# Edits to a nanobody directed at a family I36 peptidase inhibitor

The target was a family I36 peptidase inhibitor from Streptosporangiaceae.

Target sequence: MSVRRGARLVSLAALAGAAALSLAPQTARAAVEDCKPGSICAWSGYNYTGTMTYLSPGSGCVRPPFPILSIKNTFGSPGIPAVAAVYGSAGCTGPIIGGVGAGAGIPFLPQPGVSVFLAW

Starting nanobody, numbered sequentially along the chain: QVQLVESGGALVQPGGSLRLSCAASGFTYEIYVMRWYRQAPGKEREWVAGINIGRGRTSYEDSVKGRFTISRDDARNTVYLQMNSLKPEDTAVYYCAALAVDYSSVPEPYDYWGQGTQVTVSS

Here is the predicted structure of the unmutated complex.
């Protein structure tokens, strides 16, 4: 019975399985306030939604438990204690697709992040 | 313009030691972290070690912990990789990389790479 509807756009086709996006109940809600201050957090969805994970500063190059679409660094200033550089390729190689210093966030990574370099 | 120049690659016997250097010049952004990567023939490049230039904090890939030590000389913008107890599997081209941060608005990191230096560990 799902509906399709997914949507406020009626005319279908849509706009493609677009419906699925809007009809899901909030079974796994994450928001930026779920990220404890003084942490680096990453999400499986855009705009700090979906599943969240913590990324530990000082870990060097890590692979998140899922591809990430948003990331936030909630460390305070002054004394920038951590920077995260997000990569679209494994092993923290290739071009950086996004980076967050203390207090910064990227709600819309241009592609899924599959490795992150966690510098301090 | 930014340049990273590695040196010190050589042929050494198993169990031997070698010290690599990476000289950085031409940076207009603050260098935040200097890193060493390596690429063995037919394999993907992998991160080996990193050092925060300002704070001196270090990190290492598990396979080199206890054998490799990264250090810095801020007066010369030079980073070193001391490699001890070398094994044949350490054979690779070693690349220096710098993570520099532009603080002019939203802090944004940039990667810079050197040309690489060959390390061969062979009997």

All structures and effects on binding were predicted from modelled interfaces rather than measured.

Step 1. Tryptophan in place of the binder's Leu99, in CDR3, made binding far less likely, by the model. Leucine had only grazed target Ala85 and Ile96, and the variant could not be placed confidently. The large indole ring may have needed more room than was available.

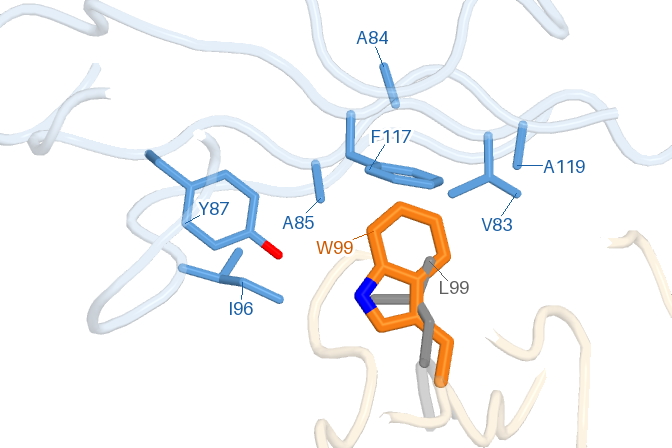
Tryptophan (orange) in place of Leu99 (gray), with target residues including Ala85 and Ile96 in blue. Here and below, any dashes link polar atoms that lie close in one sampled model; a bond that most other predictions lack is treated as absent in the text.

Step 2. With phenylalanine in place of Asp111 in CDR3, predicted binding became much less likely. Aspartate had hydrogen-bonded to target Tyr87 and rested against both it and Ile96. Phenylalanine cannot form that bond, which may explain why no reliable pose emerged.

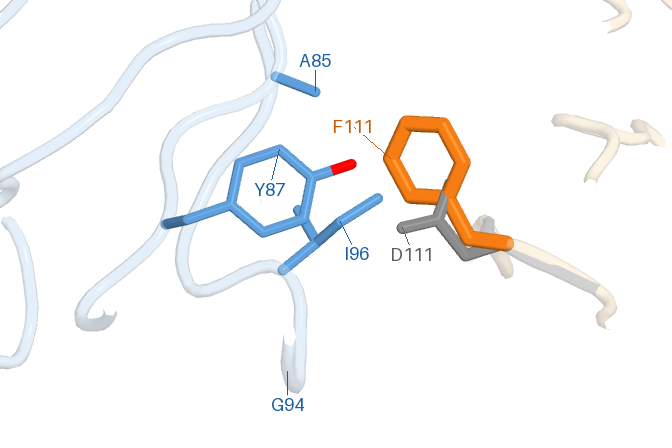
Phenylalanine in place of Asp111, overlaid on the parent's pose beside target Tyr87 and Ile96.

Step 3. Aspartate in place of Tyr32 (CDR1) and alanine in place of Arg55 (CDR2) lowered the modelled likelihood of binding. Tyrosine had packed against target Val83 and Ala119, arginine against target Pro81, and each had hydrogen-bonded to the target backbone. The new pose was uncertain, and neither edit could be blamed alone. The starting design remained the parent sequence.

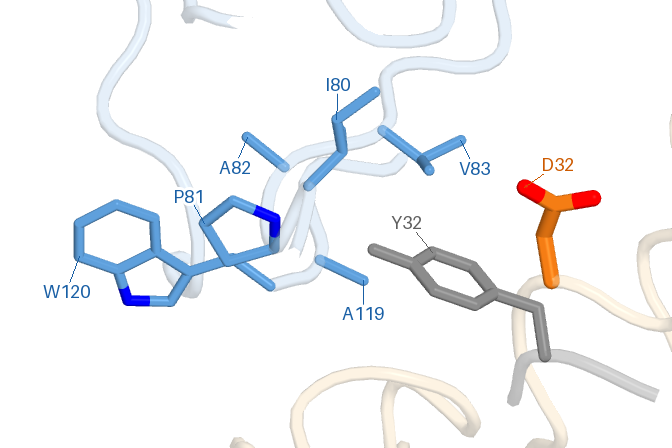
Aspartate in place of Tyr32, with target Ile80, Val83 and Ala119.

Step 4. Leucine in place of Tyr32 made the design more likely to bind, by the model, and was carried forward. It gave up the hydrogen bond to the backbone of target Ile80 but still met Val83 and Ala119, while binder Arg55 gained contact with Ile80. A smaller aliphatic side chain apparently suited this nonpolar patch.

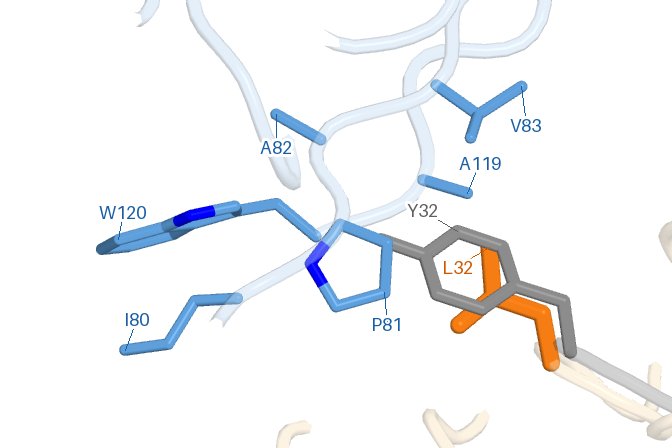
Leucine in place of Tyr32, with target Ile80, Val83 and Ala119.

Step 5. Tryptophan in place of Tyr103, in CDR3, left the predicted chance of binding about the same. The larger ring kept tyrosine's contact with target Pro81 and also reached Val83. That extra packing brought no evident benefit, and the edit was not retained.

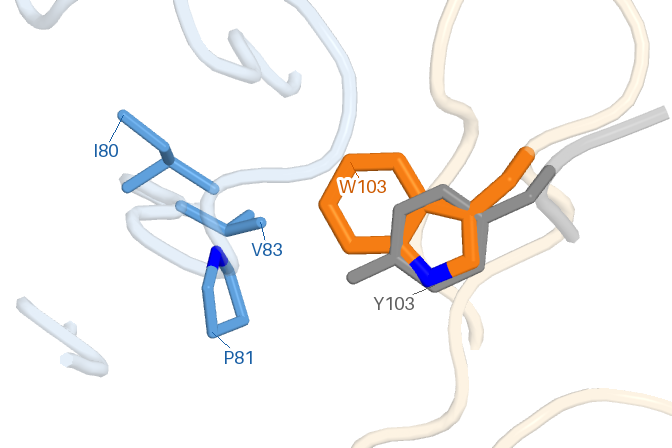
Tryptophan in place of Tyr103, with target Ile80, Pro81 and Val83.

Step 6. A variant with aspartate in place of Arg55 and leucine in place of Pro109 (CDR3) was predicted to be less likely to bind. Leucine touched the same target residues as proline: Val83, Ala85, Ile96 and Gly99. Aspartate lost arginine's contact with target Ile80 and only brushed Trp120. A short acidic group may fit poorly beside that nonpolar loop, although the edits were not separated.

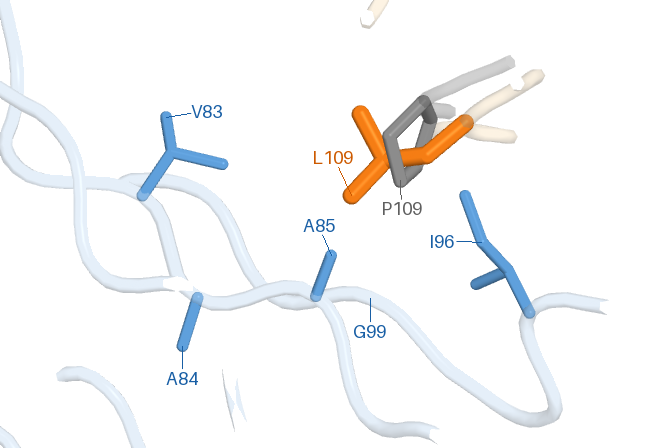
Leucine in place of Pro109, with target Val83, Ala85, Ile96 and Gly99.

Step 7. Tryptophan in place of Arg35, in CDR1, sharply reduced the computed likelihood of binding. Arginine had hydrogen-bonded to target Tyr87 while lying against Phe117, and the variant had no dependable pose. A rigid ring probably could not reproduce the long, flexible side chain and its polar tip.

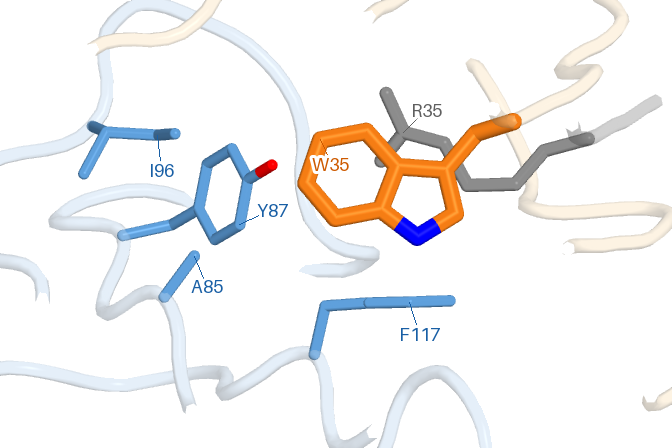
Tryptophan in place of Arg35, with target Tyr87 and Phe117.

Step 8. With tyrosine in place of Val33 in CDR1, the model found binding far less likely. Tyrosine kept valine's contacts with target Phe117 and Ala119 and added a hydrogen bond to the Gly58 backbone. However, binder Trp47, Arg55 and Pro109 lost contact with target Gly60, Ile80 and Ile96, respectively, suggesting that the bulkier ring disturbed the wider fit.

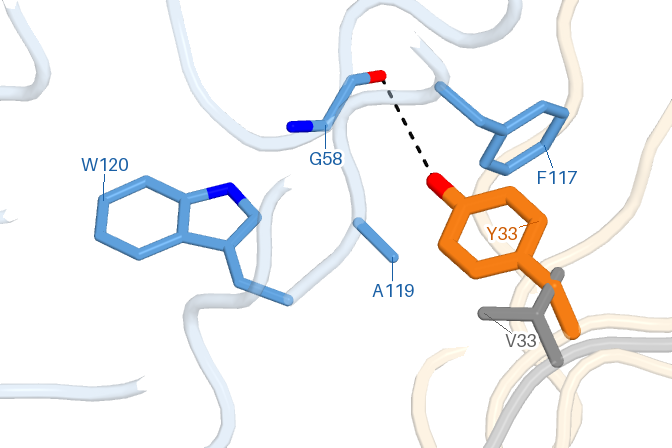
Tyrosine in place of Val33, with target Gly58, Phe117 and Ala119.

Step 9. Valine in place of Arg55 and tryptophan in place of Pro109 raised the predicted likelihood of binding, and both entered the parent sequence. Valine met target Pro81 instead of Ile80. Tryptophan kept target Val83, Ile96 and Gly99 and exchanged Ala85 for Val100, while binder Leu99 picked up Ala85. Better hydrophobic packing plausibly outweighed losses elsewhere, including binder Asn52's hydrogen bond to the backbone of target Trp120.

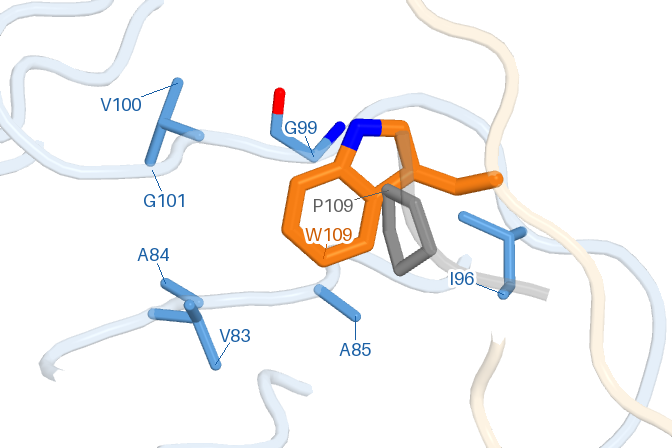
Tryptophan in place of Pro109, with target Val83, Ile96, Gly99 and Val100.

Step 10. Phenylalanine in place of Arg35, combined with arginine in place of Tyr110 (CDR3), left the design far less likely to bind, by the model. No trustworthy pose was found. Tyrosine had scarcely touched target Ile96, so losing the hydrogen bond to target Tyr87 seemed the likelier cause, consistent with step 7 but not isolated here.

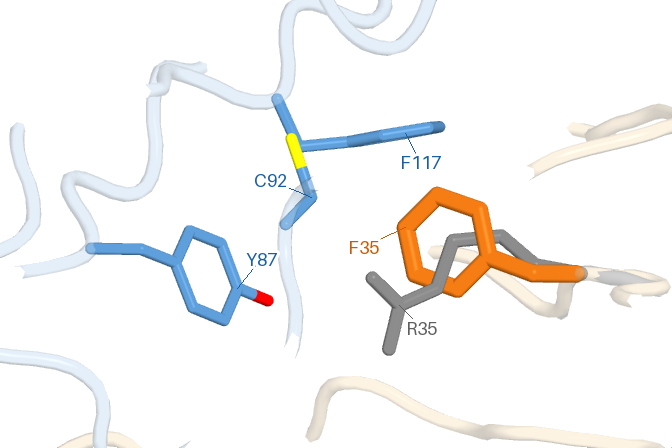
Phenylalanine in place of Arg35, overlaid on the parent's pose beside target Tyr87, Cys92 and Phe117.

Step 11. Leucine in place of Trp109 made predicted binding less likely. The pose shifted, and leucine met target Val83 and Ala85 but no longer Ile96, Gly99 or Val100. Binder Val55 also lost target Pro81. Hydrophobicity alone seemed insufficient without tryptophan's broad surface.

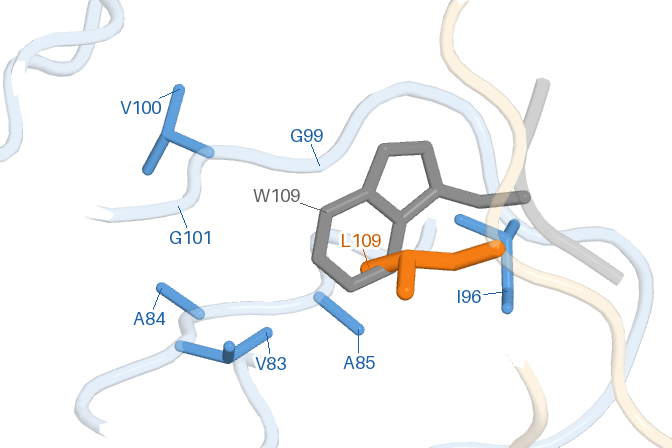
Leucine in place of Trp109, with target Val83, Ala85, Ile96 and Val100.

Step 12. Serine in place of Asn52 (CDR2) and proline in place of Trp109 greatly lowered the modelled chance of binding. Serine hydrogen-bonded to the backbone of target Trp120, a residue that asparagine had packed against. Proline kept target Ile96 and Gly99 but lost Val83 and Val100, and binder Val55 and Leu99 also lost contacts. Reduced packing may have dominated, though either edit could have contributed.

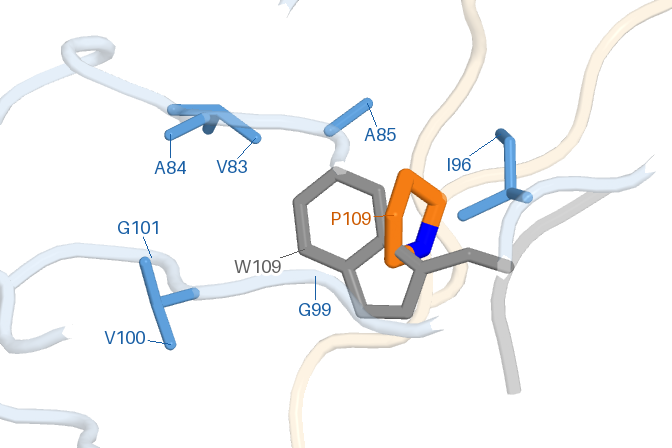
Proline in place of Trp109, with target Val83, Ile96, Gly99 and Val100.

Step 13. With arginine in place of Asn52, the design was more likely to bind, by the model, and became the parent sequence. Arginine preserved contact with target Trp120, added Ala119 and hydrogen-bonded to the Pro81 backbone, while binder Val55 moved from target Pro81 to Ile80. Arginine's length probably let it pack and reach a backbone carbonyl at once.

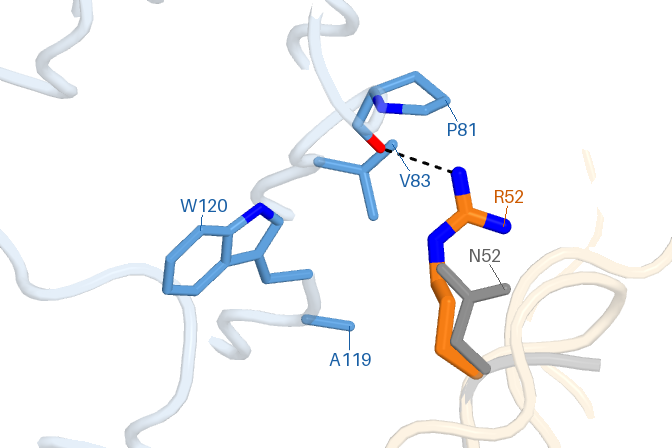
Arginine in place of Asn52, with target Pro81, Ala119 and Trp120.

Step 14. Phenylalanine in place of Leu99 reduced the predicted likelihood of binding. Leucine had packed against target Ala85, whereas the ring also reached Val83, Ile96 and Phe117. These added contacts did not explain the decline, although crowding would fit both this result and step 1.

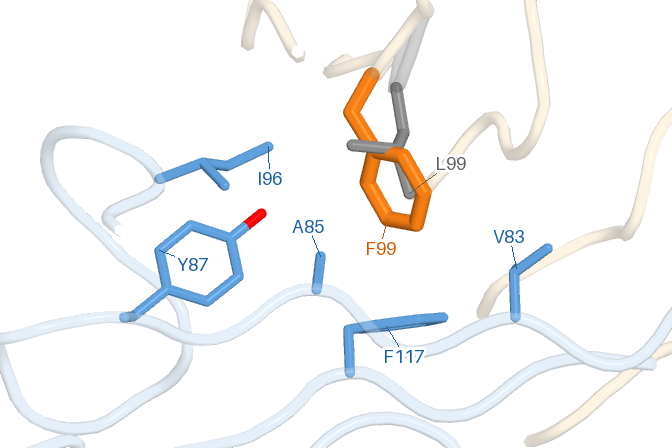
Phenylalanine in place of Leu99, with target Val83, Ala85, Ile96 and Phe117.

Step 15. Threonine in place of Trp109 made binding far less likely in the model. The binder shifted, and tryptophan's packing across target Val83, Ile96, Gly99 and Val100 dwindled to a glancing contact with Ile96. The small, polar side chain presumably could not cover this patch.

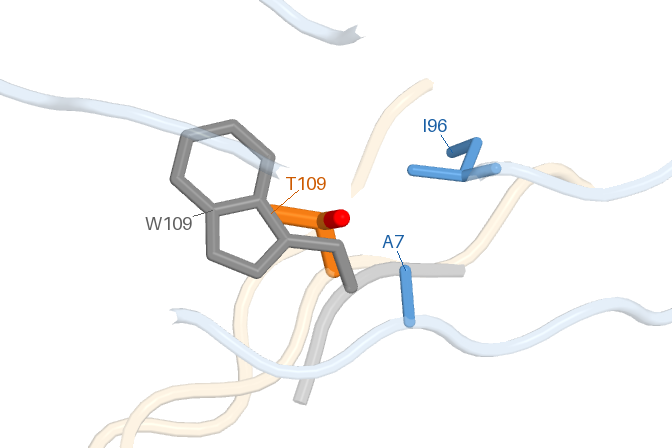
Threonine in place of Trp109, with the parent overlaid on the new pose and target Ala7 and Ile96 drawn.

The best design came from step 13 and carried Leu32, Arg52, Val55 and Trp109. By the model, it was far more likely to bind than the starting nanobody, and its interface was predicted with confidence.

Final sequence: QVQLVESGGALVQPGGSLRLSCAASGFTYEILVMRWYRQAPGKEREWVAGIRIGVGRTSYEDSVKGRFTISRDDARNTVYLQMNSLKPEDTAVYYCAALAVDYSSVPEWYDYWGQGTQVTVSS

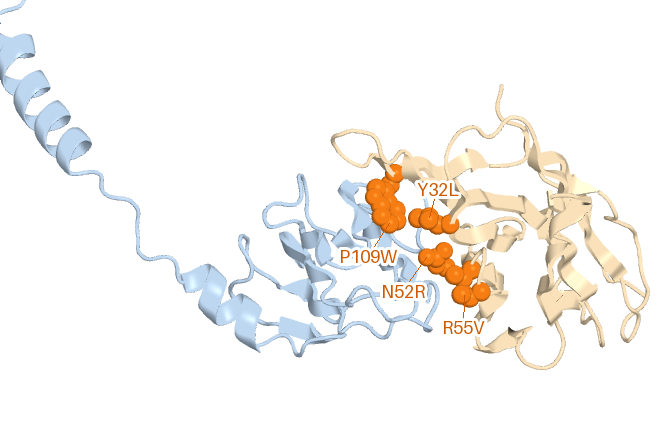
The final complex, with the target pale blue, the binder pale orange and the changed side chains as orange spheres.

The predictions favored broad hydrophobic packing supported by specific hydrogen bonds. Binder position 109 preferred a large aromatic over target Val83, Ile96, Gly99 and Val100, and position 52 a long hydrogen-bond donor beside target Pro81, Ala119 and Trp120. Binder Arg35 and Asp111 were best kept as polar partners of target Tyr87. Aliphatic side chains suited binder positions 32, 33 and 99, and possibly 55, where valine was never tested alone. The unedited framework residues Tyr37, Arg45 and Trp47 also contributed contacts. The model disfavored aromatics at binder positions 33, 35, 99 and 111, even where they added contacts, and smaller replacements for Trp109.